Our target is a polyketide cyclase from Sphingomonas, possibly just one domain of it: MRQLATTIDTRASVGEVWTILSDFAAYRNWHPLVAMHGEAVFNATLTIEPTALRPGPGNPMIPARVVWYVPVELIGWRLGIRRLLWIDETYRVIALADGAQVLHEVQFSGLLARPTQMLIRRRVMLYLERTDQALQDRLPKGEDPVAPASSLHGTSGESWRQVGRKRF

We start from this nanobody, numbered sequentially along its chain: QVQLVESGGGLVQAGGTLKLSCAASGSIDSEQLYAWYRQAPGKQRELVASIFWSVNTYYADSVKGRFTISKDNAENTLYLRMNSLKPEDTAVYYCKAIVASDDTQKMYWGQGTQVTVSS

Here is the predicted structure of the unmutated complex.
Amino acid sequence: MRQLATTIDTRASVGEVWTILSDFAAYRNWHPLVAMHGEAVFNATLTIEPTALRPGPGNPMIPARVVWYVPVELIGWRLGIRRLLWIDETYRVIALADGAQVLHEVQFSGLLARPTQMLIRRRVMLYLERTDQALQDRLPKGEDPVAPASSLHGTSGESWRQVGRKRF
Amino acid sequence: QVQLVESGGGLVQAGGTLKLSCAASGSIDSEQLYAWYRQAPGKQRELVASIFWSVNTYYADSVKGRFTISKDNAENTLYLRMNSLKPEDTAVYYCKAIVASDDTQKMYWGQGTQVTVSS
Repeated sequence: MRQLATTIDTRASVGEVWTILSDFAAYRNWHPLVAMHGEAVFNATLTIEPTALRPGPGNPMIPARVVWYVPVELIGWRLGIRRLLWIDETYRVIALADGAQVLHEVQFSGLLARPTQMLIRRRVMLYLERTDQALQDRLPKGEDPVAPASSLHGTSGESWRQVGRKRF
Repeated sequence: QVQLVESGGGLVQAGGTLKLSCAASGSIDSEQLYAWYRQAPGKQRELVASIFWSVNTYYADSVKGRFTISKDNAENTLYLRMNSLKPEDTAVYYCKAIVASDDTQKMYWGQGTQVTVSS
């Protein structure tokens, strides 16, 4: 149990998924739990604003840094204190024959990784599931008959196609 | 600078086993993603398996339960153990590494190794 992860499948293209995931400024418009301040480029500093903790001033603004960035494949950011606790959140976008698969993961590292993960794993899984549902709701259905033929990211064969799923 | 050198490909009968290796020059293995891709004739390159932080593994559905990815950090070598091979596994297999530094993130590909599975 060293990582917490969810997977969704979508008929949207890898490019459509990437556009949503890499537009940090728009997260406030679709993400149920956070807003993001900063740009999606490697090594950029970010501020993560929890939007659902409580009304009023004083909600913590959480510093983070983009530590994973491969266009149309991987985006991720890190928060925490060096050596003590790092929490990385990543999205990996994988082409399917008629859409994309999104792997959404949270990884803990550092001295306090294991006790922290054990303490908050249920909250993290709920976060992943709610985020993935909101992402799924934001994505186009991908029913354009031309879209699969015009995709520049190709296909991975029909045996990998999966219906979107949730982990509880 | 990282170079990736694959080895271990070859011809094998269906049901057989192969173990691919990818030796990486360079030493940093934390905060790295390593992957195996394959490309069959007439098809696009596809992800087979990956390993993130030397522990977080992913497998394509077509290879789950048959293939195992691993990383030996002391030897800086990525492996793909392929069991129960099928003719549809015939492809050129490529090693990929994504390595981050303070200022840059770099992606490296190996030159590939041929795997041929005869019926």

Every structure and binding outcome here comes from computation, not measurement.

Let's begin with E31D, in the binder's CDR1. The glutamate rests on the target's W68 and forms a salt bridge with R78. With E31D introduced, predicted affinity holds about steady. The binder shifts, and the shorter aspartate loses W68 but keeps the salt bridge, which may be what matters more. We keep the starting design as the current lead.

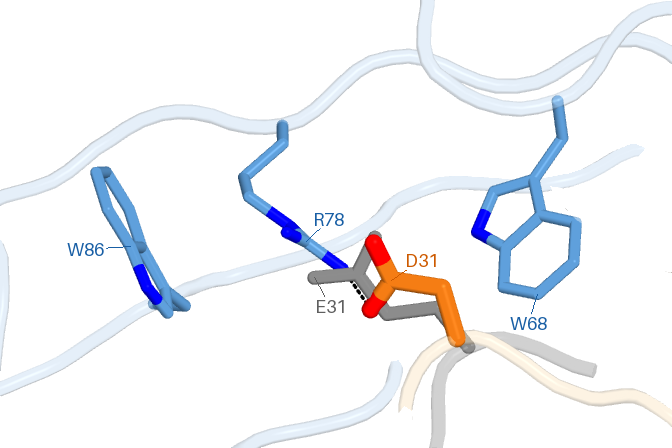
E31D near the target's W68, R78 and W86, with the old side chain gray, the new one orange and target residues blue. In every panel, a dashed line is a polar contact in that particular model; only those that persist from model to model count as bonds in the text.

Now take N56I, in CDR2, where the asparagine hydrogen-bonds to the target's Q3 and Q107. If tested, this mutant should come out far behind the current lead. It has no reliable modelled pose, perhaps because isoleucine's side chain cannot hydrogen-bond to those glutamines.

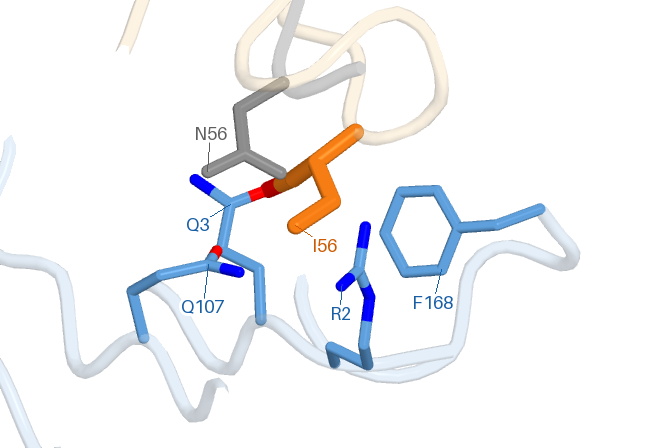
N56I beside the target's Q3 and Q107.

The next mutant combines N56S, at that same site, with S30G, at a CDR1 serine with no steady target contact. Following these mutations, we expect the target to be bound better. G30 makes no steady contact either, while S56 hydrogen-bonds to the target's Q3 and E105. As the binder shifts, its F52 reaches the target's L74, its W53 leaves W68, and its E31 nears the like-charged D88. A small polar residue plausibly suits position 56, but we can't separate the mutations. Both enter the current lead.

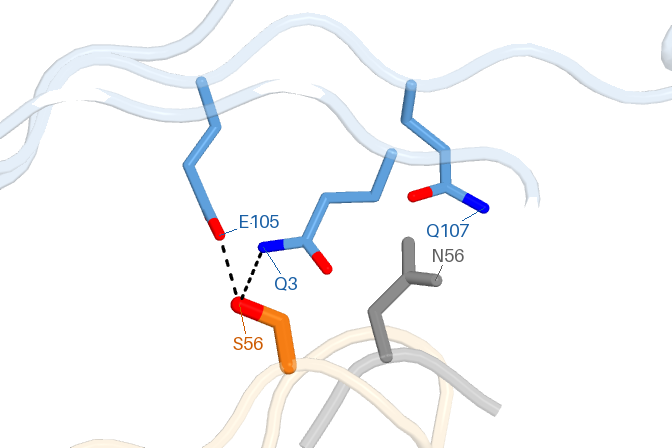
N56S with the target's Q3, E105 and Q107.

What about S56P, replacing the serine that bonds to the target's Q3 and E105? After this mutation, the binder is expected to bind far more loosely. Proline only grazes Q3, and the interface rearranges. Like isoleucine, it lacks a hydrogen-bonding side chain, and it may also strain the loop.

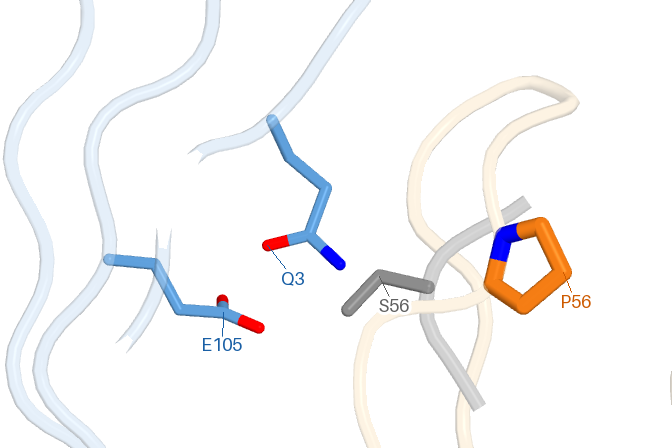
S56P beside the target's Q3 and E105.

Next come E31W and S101F together. The binder's E31 contacts the target's W68 and R78, while S101, in CDR3, just brushes F42. It seems this pair is strongly unfavorable to predicted binding. No dependable pose emerges. The lost salt bridge or the bulk of either ring could be responsible.

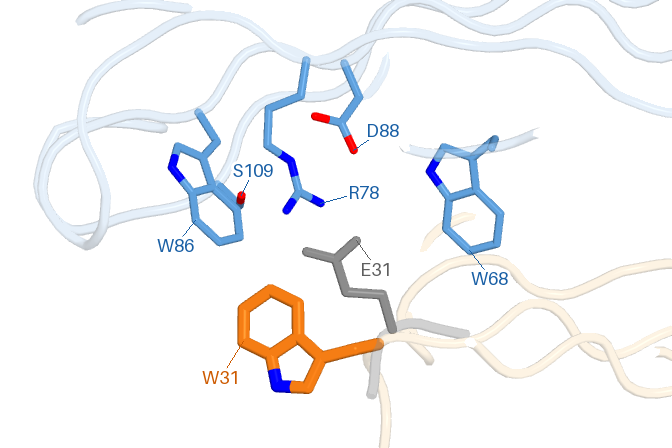
E31W among the target's W68, R78, W86 and D88.

Consider S50D with Q105K. In CDR2, S50 hydrogen-bonds to the target's R92; in CDR3, Q105 lies against the target's F42 and Y69, bonding to the latter's backbone. These mutations are predicted to make a much looser binder, with no trustworthy pose. Aspartate might seem a natural partner for arginine, but partly burying either new charge could be costly. We can't say which is at fault.

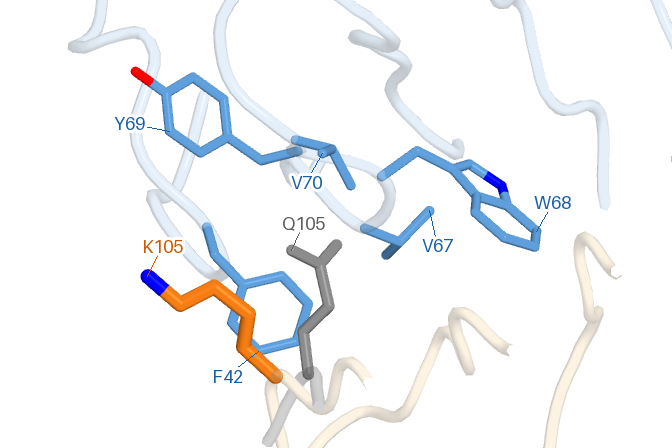
Q105K near the target's F42, W68 and Y69.

Another mutant pairs S50Y with S101H, replacing the serines that bond to the target's R92 and skim F42, respectively. With these introduced, predicted affinity falls sharply. The pose is again uncertain. Either ring might crowd a space that fits serine, though neither is tested alone.

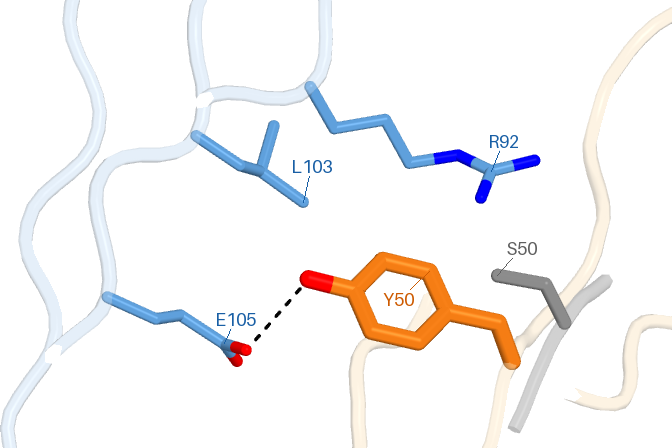
S50Y near the target's R92, L103 and E105.

Now Y58K, in CDR2. This tyrosine lies across the target's I94 and L103 and hydrogen-bonds to Q101. If tested, Y58K should finish behind the current lead by a large margin. It yields no convincing pose. A flexible, charged lysine is presumably a poor cover for that hydrophobic patch.

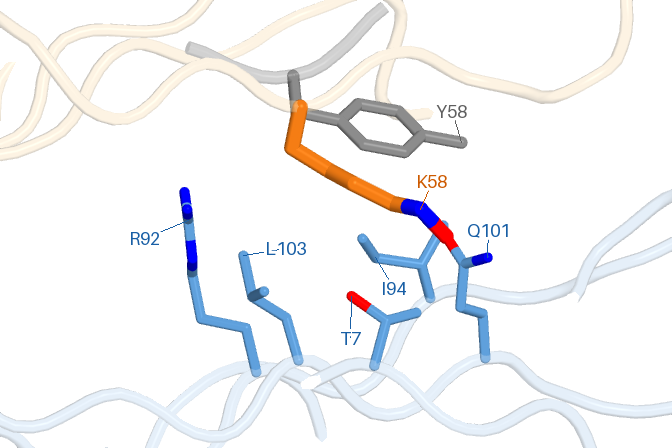
Y58K with the target's R92, I94, Q101 and L103.

Let's try Q105L, at the glutamine touching the target's F42 and Y69. Following Q105L, the target is predicted to be bound better. Leucine gives up the backbone hydrogen bond but nestles against F42, W68 and Y69, suggesting that this aromatic cluster prefers a hydrocarbon partner. The pose adjusts, bringing the binder's M107 onto the target's V70 and its W53 back to W68. We carry Q105L forward.

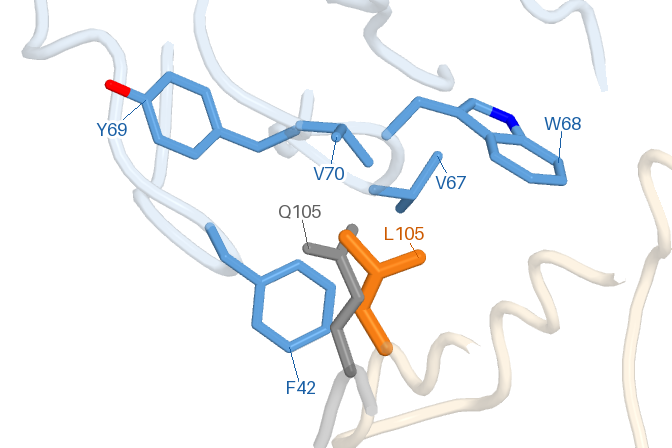
Q105L at the target's F42, W68 and Y69.

Nearby in CDR3 is A100S, where the alanine sits against the target's W68. After A100S, the binder is predicted to bind more tightly. Serine keeps that contact and hydrogen-bonds to the backbone of the target's V67, probably anchoring the loop with little added bulk. The binder's W53 also moves from the target's W68 to T90. This mutant becomes the current lead.

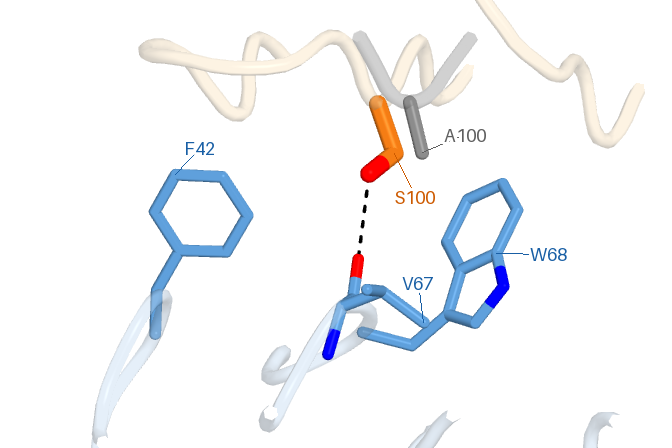
A100S beside the target's V67 and W68.

We return to CDR2 for Y58F. The tyrosine currently touches the target's I94 and hydrogen-bonds to Q101. Removing its hydroxyl seems unfavorable to predicted binding. Phenylalanine contacts I94, Q101 and L103, but the hydrogen bond is gone, and the binder's W53 slips off T90. The hydroxyl apparently contributes something the ring alone cannot, so tyrosine stays.

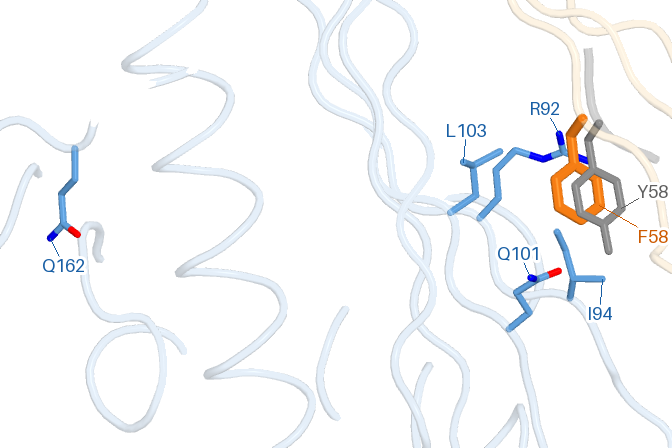
Y58F with the target's I94, Q101 and L103.

Next is T104L, at a CDR3 threonine that only grazes the target's F42. It is expected to make the binder neither tighter nor looser than the current lead. Leucine hardly reaches F42 either, so its hydrophobicity probably goes unused. We keep threonine.

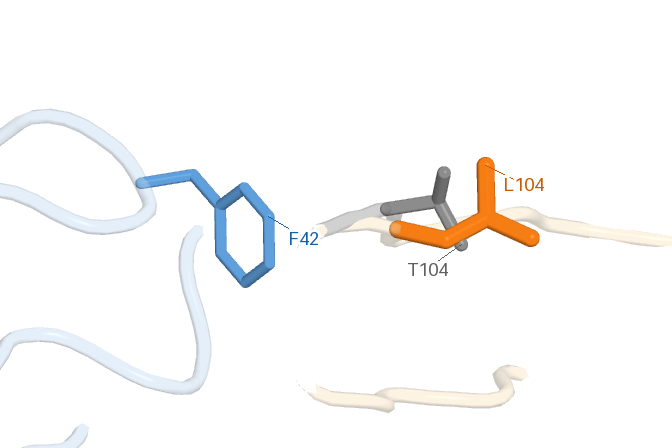
T104L near the target's F42.

Over in CDR1, L33A shortens a leucine that leans on the target's R92. With L33A introduced, computed affinity drops steeply. Alanine touches W68 instead, while the binder's F52 loses W68 and T90, and its W53 also loses T90. Leucine may both cover the arginine and support the neighboring CDR2 loop.

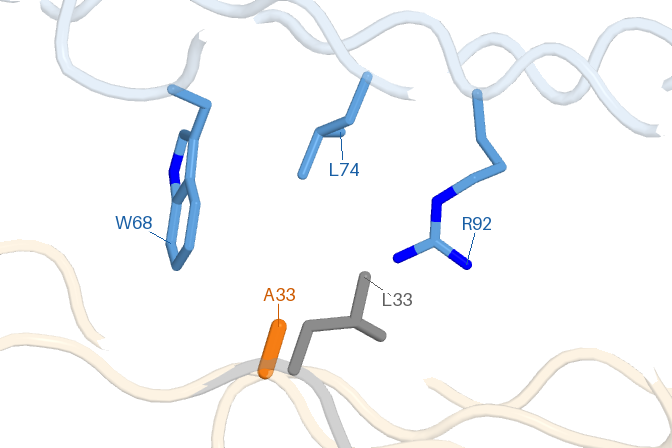
L33A among the target's W68, L74 and R92.

Now L105V, at the leucine against the target's F42, W68 and Y69. If tested, it should trail the current lead. Valine retains only F42, so being hydrophobic is apparently not enough: the side chain also needs reach.

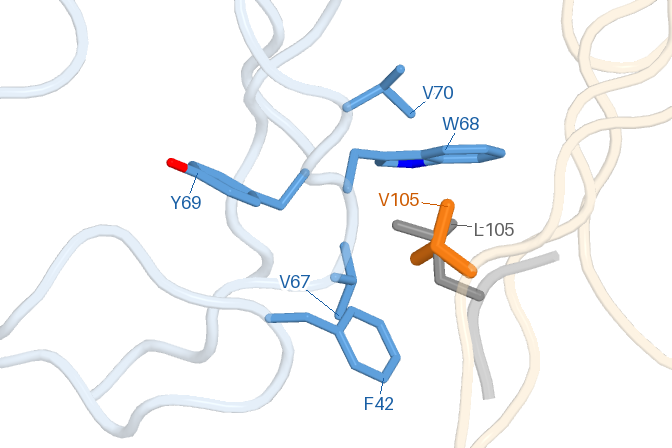
L105V beside the target's F42, W68 and Y69.

Then we have S101T with M107V, both in CDR3. The serine brushes the target's F42, and the methionine rests on V70. Following this pair, we expect the target to be bound better. Yet T101 still only skims F42, and V107 nearly loses V70. Elsewhere, the binder's W53 gains the target's E105, and its I98 gains L74. Contacts at the mutated sites don't explain the gain, and neither mutation can take sole credit. Both join the current lead.

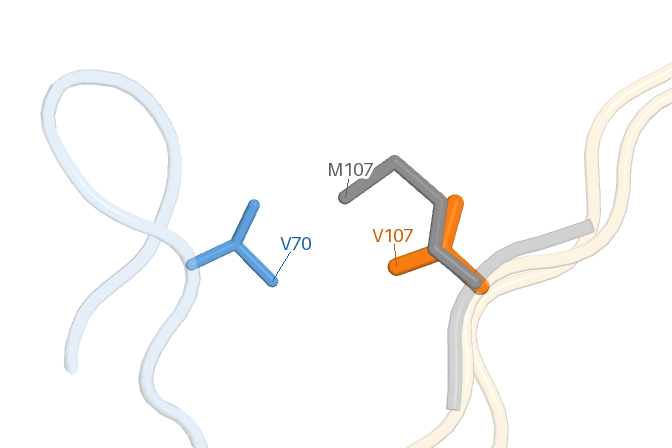
M107V near the target's V70.

Consider F52T, in CDR2, where the ring lies on the target's W68 and T90. After F52T, the binder is predicted to bind about as before. T52 and the binder's S54 hydrogen-bond to the target's Q107, while its W53 trades T90 and E105 for W68, and its E31 reaches W86. These contacts may compensate for the missing ring. We keep phenylalanine.

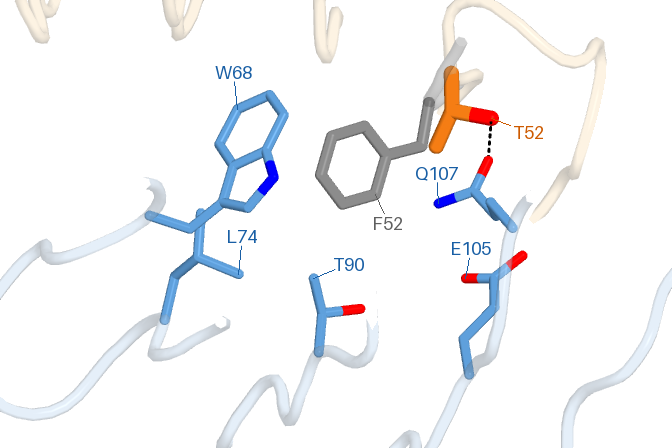
F52T with the target's W68, T90 and Q107.

Our best design therefore carries S30G, N56S, A100S, S101T, Q105L and M107V. It is predicted to bind far better than the start, with a confidently modelled interface: QVQLVESGGGLVQAGGTLKLSCAASGSIDGEQLYAWYRQAPGKQRELVASIFWSVSTYYADSVKGRFTISKDNAENTLYLRMNSLKPEDTAVYYCKAIVSTDDTLKVYWGQGTQVTVSS

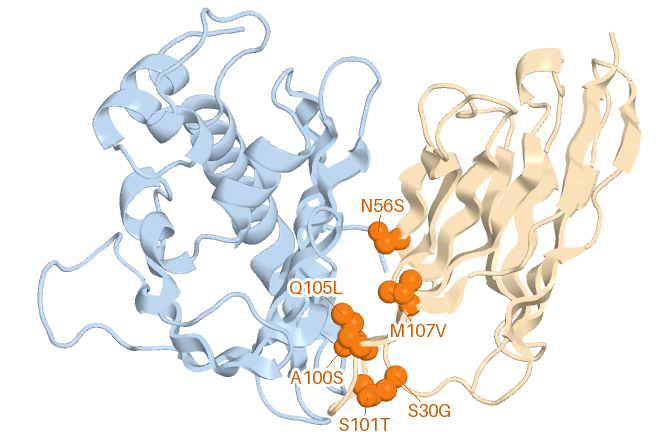
The final complex, target pale blue and binder pale orange, with side chains that differ from the start as orange spheres.

So what does this target want? The predictions favor hydrophobic cover for its F42, W68, Y69 and V70, supplied by the binder's L105 and I98, with a serine at 100 bonding to the target's V67 backbone. They favor leucine at binder position 33, against the target's R92, and tyrosine at 58, covering I94 and L103 while bonding to Q101. Binder position 56 suits a small hydrogen-bonding residue facing the target's Q3 and E105.

The binder's E31, K96 and D102 form modelled salt bridges with the target's R78, E73 and R82, and its S50 bonds to R92. Of these, only position 31 is varied alone, and it accepts either acid. The binder's W53 contributes broad contact but is never mutated, while 52 tolerates threonine and 104 leucine.

The predictions argue against shortening the binder's leucines at 33 and 105, putting isoleucine or proline at 56, and replacing Y58 with lysine or phenylalanine. More tentatively, since these come only from paired mutations, they discourage rings at 31, 50 and 101, and charges at 50 and 105.